Biochemist: The target is ubiquitin-related modifier 1 homolog from Chlamydomonadales: MVKVKIEFSGGLELLFGNQKQHDVDVPVQEGKQLTAGHLIAWTRDNMLRERPELFVKGHTVRPGILVLINECDWELSGATESTISDGDVVVFISTLHGG

The starting nanobody, numbered sequentially like the target, is: QGQLVESGGGLVQPGGSLRLSCADAGDLIGFRNSAWYRQAPGKERELVARITPFGIIVYADFVKGRFTISRDNAKSTLYLQMNSLKPEDTAMYYCARLQRGEVLSLYWGQGTRVTVSA

Co-folded model of the target and the binder:
Amino acid sequence: MVKVKIEFSGGLELLFGNQKQHDVDVPVQEGKQLTAGHLIAWTRDNMLRERPELFVKGHTVRPGILVLINECDWELSGATESTISDGDVVVFISTLHGG
Amino acid sequence: QGQLVESGGGLVQPGGSLRLSCADAGDLIGFRNSAWYRQAPGKERELVARITPFGIIVYADFVKGRFTISRDNAKSTLYLQMNSLKPEDTAMYYCARLQRGEVLSLYWGQGTRVTVSA
Repeated sequence: MVKVKIEFSGGLELLFGNQKQHDVDVPVQEGKQLTAGHLIAWTRDNMLRERPELFVKGHTVRPGILVLINECDWELSGATESTISDGDVVVFISTLHGG
Repeated sequence: QGQLVESGGGLVQPGGSLRLSCADAGDLIGFRNSAWYRQAPGKERELVARITPFGIIVYADFVKGRFTISRDNAKSTLYLQMNSLKPEDTAMYYCARLQRGEVLSLYWGQGTRVTVSA
């Protein structure tokens, strides 16, 4: 299990019970690391209430969603291949509630 | 947080060019993730390009090669150079910058309209 705090904003929280912050324990295969891509798939399968097309596209987030890991843009650590460690904060920001 | 004010939109023929500007009265361009988004009538707002404080740039697949995001940190201004414009680029273009409140979110400008028509 990897302990992760997940934050949603920009309207994305509406797809997750209108709750912006979630403390979760993510199962990980023995000897494997949790990646951001795995976290996205797990979040879709275990937390998402509706409208999966507004959160995911293929094996990543819907285009236009910003993803930050500990306040750093995930592109700096490998996007979907970024390693997620115990205690990390992962933020998803969408445009469902523009401006 | 200060206001973001976009300018430089307008009417242009296919193949033409426009340069969008976004002035940040909060003086945070260069210190926060900043981006251009666009929204066509009846469609969802979508990323065009973003730039991180460290200078990493990400373009949406549809605009890479035609548009260039840049910034002037001294003027706290974000730019989007748009070349080879197509009718499908017609949209309201919005400047956005990362902000911290209860959670991280985007702070938006009011937008500037770009119309590409024959």

Structural biologist: All structures and binding effects here are predictions from modelled interfaces, not measurements.

Biochemist: Binder E102 in CDR3 grazes target K20 and Q21, while its neighbour V103 rests against both and target E7. With E102R and V103G, does the binder hold on as well?

Structural biologist: No, it is predicted to hold less well, with no reliable pose. Lost valine packing or the reversed charge near target K20 could be responsible.

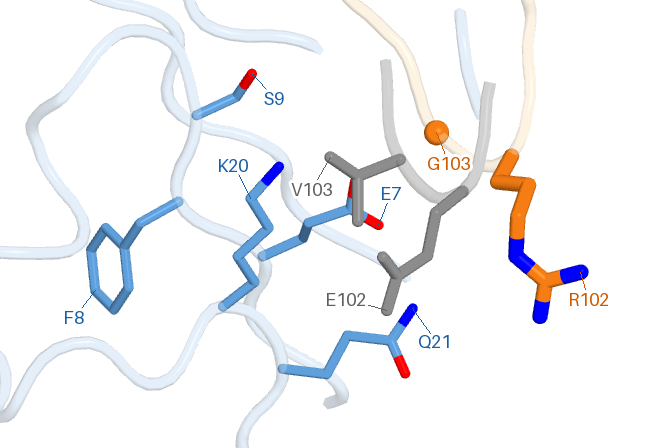
E102R and V103G near target E7, K20 and Q21, with old side chains gray, new ones orange and target residues blue. Throughout, dashed lines are the polar contacts of just the one model drawn; the description keeps to bonds found in a majority of the models.

Biochemist: Would V103L alone, at that same patch, be a step backward?

Structural biologist: Yes, predicted binding worsens, and the pose is uncertain. The patch may suit compact valine better than longer leucine.

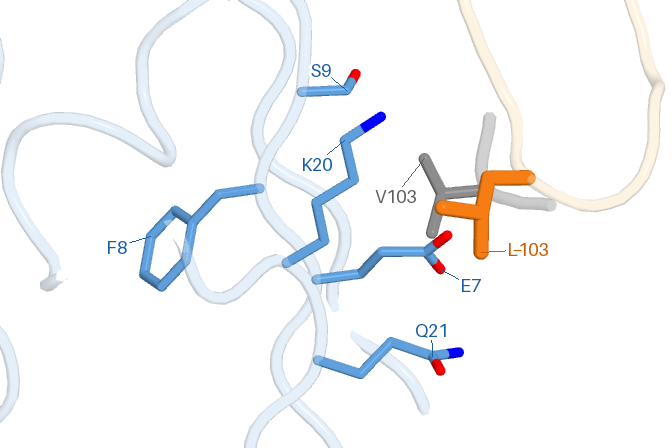
V103L beside target E7, K20 and Q21.

Biochemist: Binder N33 in CDR1 hydrogen-bonds to target D73, which binder T52 in CDR2 also touches. How does N33K with T52H fare?

Structural biologist: Far worse in the predictions, with no settled pose. Lysine complements aspartate in charge, but either larger side chain might crowd the site.

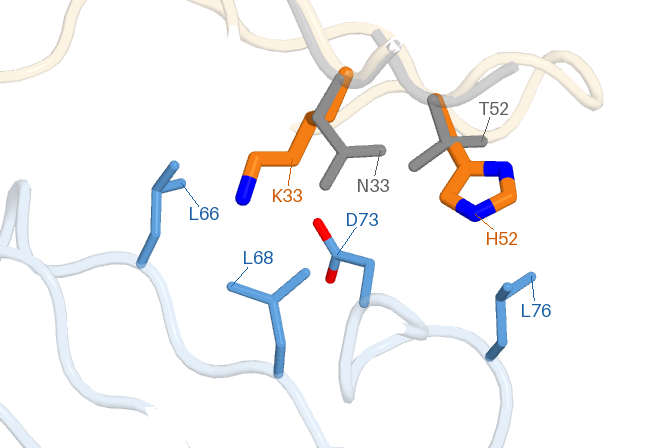
N33K and T52H, laid onto the earlier pose, near target L66, L68, D73 and L76.

Biochemist: Binder R50 in CDR2 touches target L66 and forms salt bridges with D73 and E75; binder S105 in CDR3 brushes target S9 and I93. Do R50G and S105V make a weaker or stronger partner?

Structural biologist: Weaker, the predictions suggest, without a dependable pose. Glycine cannot make those salt bridges, though the valine may also contribute.

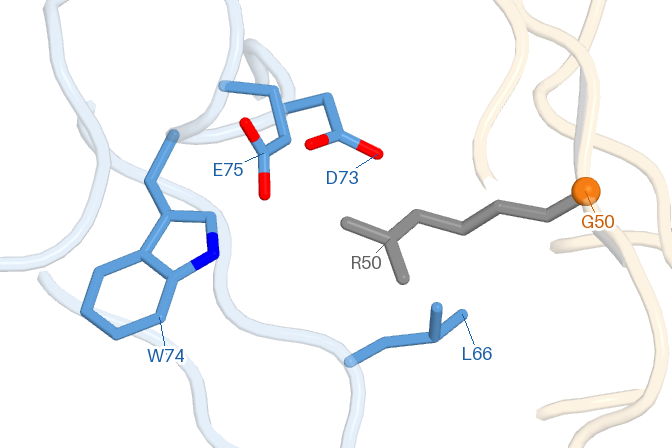
R50G, laid onto the earlier pose, near target L66, D73 and E75.

Biochemist: Say we change only that lightly touching serine, with S105N. Gain, loss or no real change?

Structural biologist: A large predicted loss. No clear pose emerges to explain it, but there may be little room beyond serine.

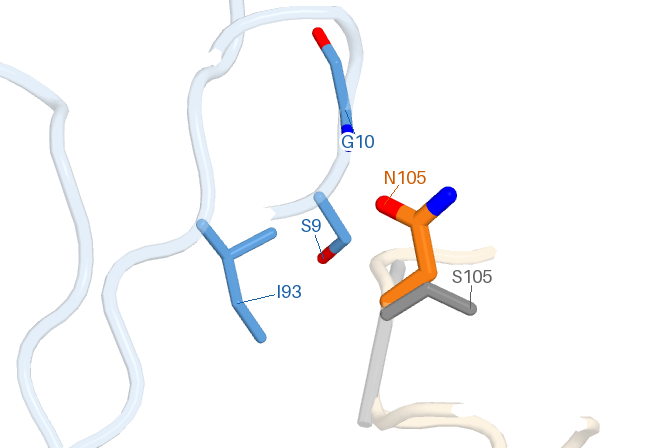
S105N beside target S9, G10 and I93.

Biochemist: Binder L104 in CDR3 lies against target E71 and V91, and its backbone hydrogen-bonds to target S9. Is L104V with S105H favourable?

Structural biologist: No, it is predicted to be highly unfavourable, with the pose unresolved. Crowding at binder position 105 would fit again, although shortening the leucine could also cost packing.

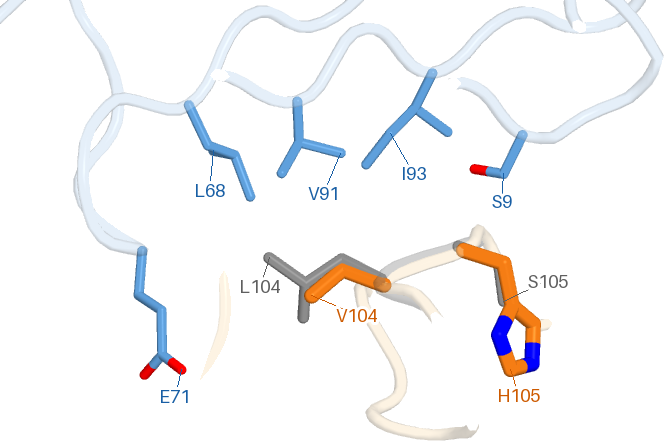
L104V and S105H near target S9, E71, V91 and I93.

Biochemist: N33L replaces the binder asparagine bonded to target D73. Does this variant hold on as well as the start?

Structural biologist: Yes, and it is predicted to hold better, becoming the best design so far. Leucine rests against target D73 instead. Perhaps the old hydrogen bond did not repay the cost of stripping water from asparagine.

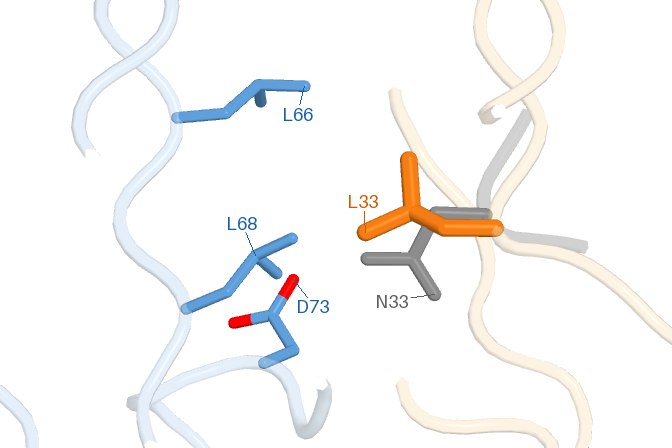
N33L beside target L66, L68 and D73.

Biochemist: Would L33R, replacing that leucine against target D73, be a step backward?

Structural biologist: Yes, computed binding worsens sharply, and no convincing pose remains. Despite the nearby acid, arginine may be too long or polar beside target L66 and L68.

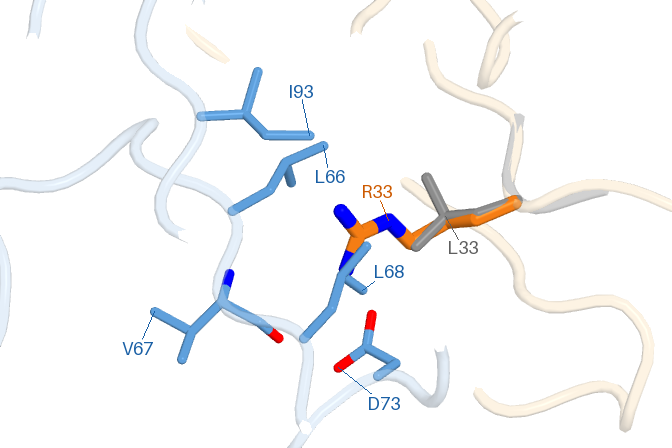
L33R, laid onto the earlier pose, near target L66, L68 and D73.

Biochemist: In CDR2, binder T52 touches target D73, and binder F54 touches target L76. How does T52E with F54S fare?

Structural biologist: It is predicted to fare better, so both changes join N33L. Binder E52 hydrogen-bonds to the backbone of target D73, despite their like charges, and touches target L76. Binder S54 makes no lasting contact, and binder Y37, R45 and V58 lose contacts. The new bond may help, but neither change is tested alone.

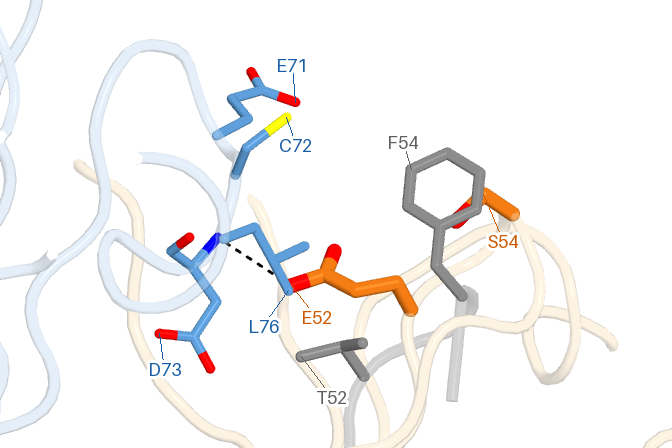
T52E and F54S near target C72, D73 and L76.

Biochemist: Binder L104 still meets target E71 and V91, now with backbone bonds to E7 and S9. Does L104Y make a weaker or stronger partner?

Structural biologist: Apparently neither, by prediction, so leucine stays. Tyrosine keeps those contacts and hydrogen-bonds to target E71, but binder R100 loses its salt bridge there, possibly cancelling the benefit.

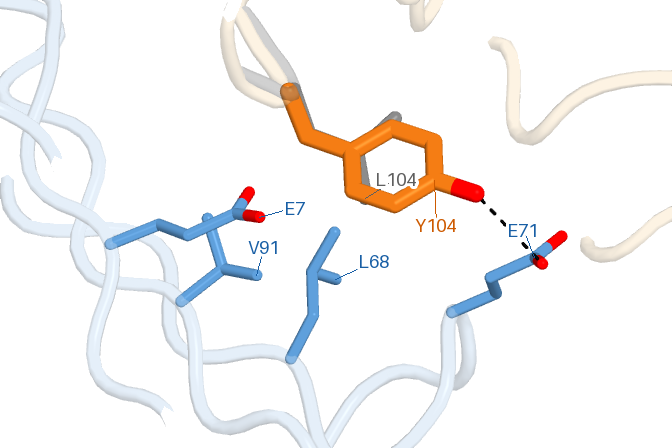
L104Y beside target E7, L68, E71 and V91.

Biochemist: Binder R32 in CDR1 has no consistent target contact. Is R32D a gain, a loss or no real change?

Structural biologist: A predicted loss. The aspartate sits near target E71, and repulsion may shift the neighbouring loops: binder E52 loses its backbone bond to target D73 and its contact with L76, while binder L98 leaves target L68.

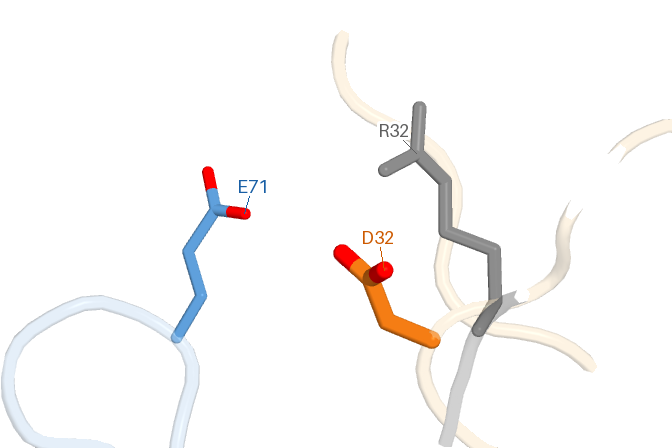
R32D near target E71.

Biochemist: Binder E52 contacts target D73 and L76, while its neighbour P53 has no steady partner. Is E52G with P53K favourable?

Structural biologist: It is predicted to be neutral and is not kept. Neither new residue engages the target steadily, but contacts gained by binder L33, R45 and I56 may compensate.

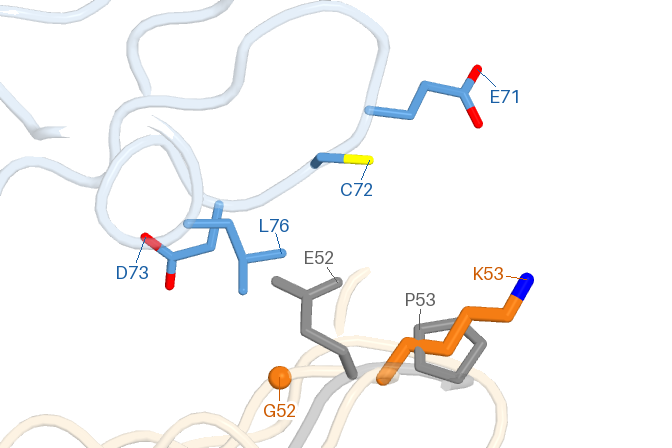
E52G and P53K near target C72, D73 and L76.

Biochemist: Binder L106 in CDR3 nestles against target L66 and I93. Does the L106I variant hold on as well?

Structural biologist: Yes, about as well in the predictions, so leucine remains. Isoleucine loses target L66 but keeps I93, which may be enough hydrophobic contact.

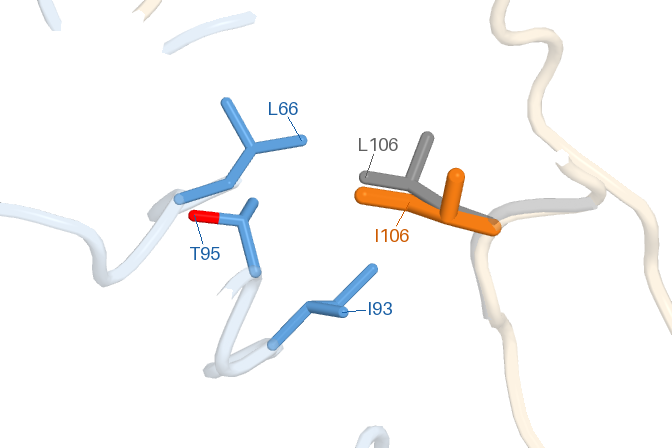
L106I beside target L66, I93 and T95.

Biochemist: Binder I56 in CDR2 leans on target L76. Would I56V be a step backward?

Structural biologist: No, predicted binding stands still, and the change is not kept. Valine also reaches target L76, so isoleucine's extra carbon seems dispensable.

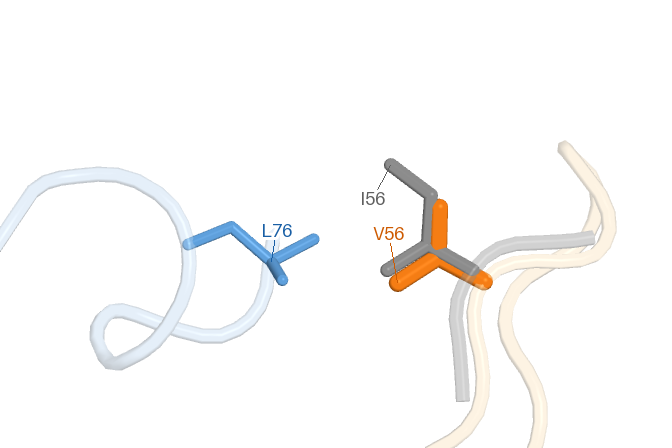
I56V beside target L76.

Biochemist: Binder V103 meets target E7, K20 and Q21, and binder L104 covers target E71 and V91. How does V103Y with L104Y fare?

Structural biologist: Far worse, as computed. Both tyrosines retain those contacts and binder Y104 adds more, though binder R100 loses its salt bridge to target E7. Since L104Y alone is neutral, V103Y or the pairing is the likely cause, but the contacts hardly explain so large a drop.

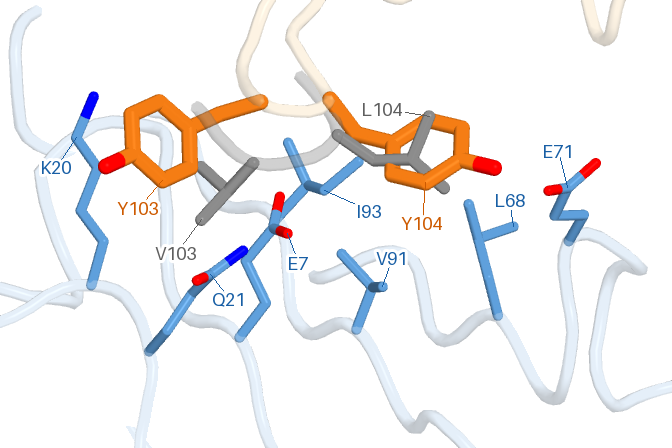
V103Y and L104Y near target E7, K20, Q21, E71 and V91.

Biochemist: Does L104K, replacing that same leucine beside target E71 and V91, make a weaker or stronger partner?

Structural biologist: Weaker, it appears from the modelling. Lysine keeps the backbone bonds and forms a salt bridge with target E71, but binder R100 loses its bridge to target E7. Partly burying a charge against target V91 may also be costly.

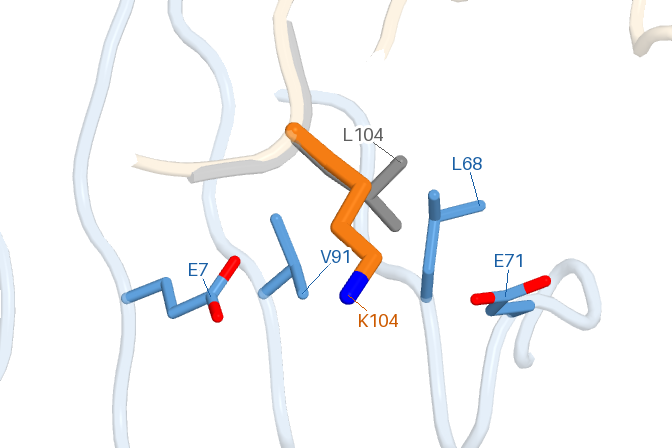
L104K beside target E7, L68, E71 and V91.

Biochemist: Say I56G removes the binder side chain leaning on target L76. Gain, loss or no real change?

Structural biologist: A predicted gain, giving the best design so far. Glycine only grazes target L76, but binder V58 now reaches target E75 and L76. Binder E52 gains target C72 and escapes the nearby charge of D73, although binder R100 loses its bridge to target E71. Removing bulk may let CDR2 settle more comfortably.

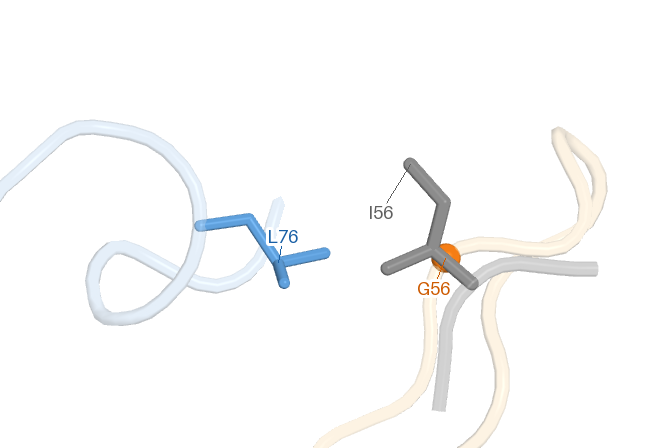
I56G beside target L76.

Biochemist: Binder L33 now just brushes target L68 and D73, while binder L106 sits against target L66 and I93. Is L33Y with L106H favourable?

Structural biologist: No, it is predicted to be very unfavourable, with no trustworthy pose. Tyrosine may be too bulky, or histidine too polar for its hydrophobic patch.

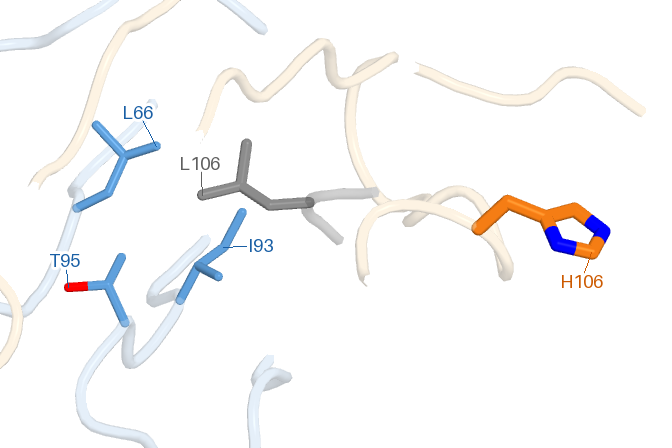
L106H, laid onto the earlier pose, near target L66, I93 and T95.

Biochemist: Binder E52 touches target C72 and L76 and bonds to the backbone of D73. Does the E52R variant hold on as well?

Structural biologist: No, it is predicted to hold far less well. Arginine forms a salt bridge with target D73, but the backbone bond and C72 contact disappear. Binder V58 also leaves target L76, and binder E44 leaves target L96. Since a variant with glycine here is tolerated, arginine's bulk or charge may matter more than the missing bond.

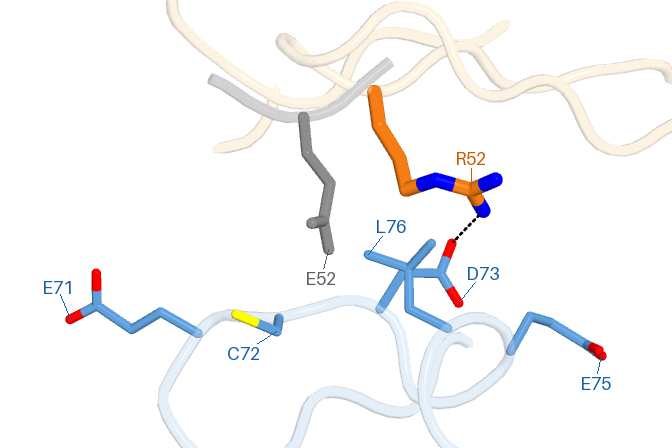
E52R beside target C72, D73 and L76.

Biochemist: Which design is best overall?

Structural biologist: The one carrying N33L, T52E, F54S and I56G, which has a confidently modelled interface and is predicted to bind far better than the start: QGQLVESGGGLVQPGGSLRLSCADAGDLIGFRLSAWYRQAPGKERELVARIEPSGGIVYADFVKGRFTISRDNAKSTLYLQMNSLKPEDTAMYYCARLQRGEVLSLYWGQGTRVTVSA

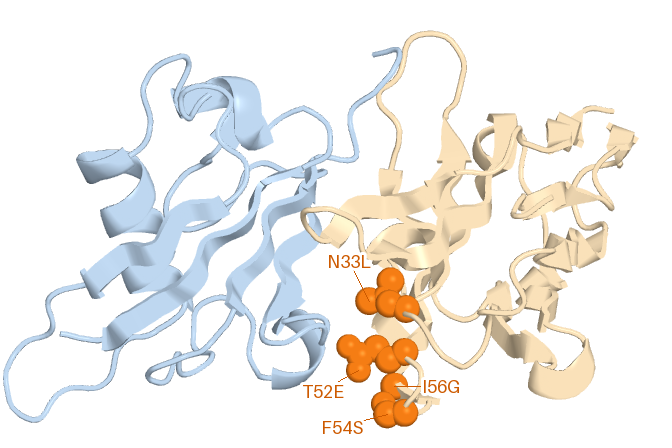
The final complex, with the target pale blue, the binder pale orange and side chains that differ from the start as orange spheres.

Biochemist: What does this target want from a binder?

Structural biologist: The predictions favour a CDR3 with backbone bonds from position 104 to target E7 and S9, and hydrophobic side chains at 98, 104 and 106 covering target L66, L68, V91 and I93. They prefer compact valine at binder 103 and small serine at 105. Around these, binder E44, R50 and R100 form salt bridges with target R62, D73 and E7 respectively, while framework Y37 and W108 meet target T95.

Near target D73 and L76, they favour leucine at binder 33, glutamate at 52 together with serine at 54, and glycine at 56, with binder V58 supplying packing. They disfavour larger residues at binder 103 or 105, aspartate at 32, arginine at 33 or 52, and lysine at 104. On this acidic surface, fit appears to matter more than added positive charge.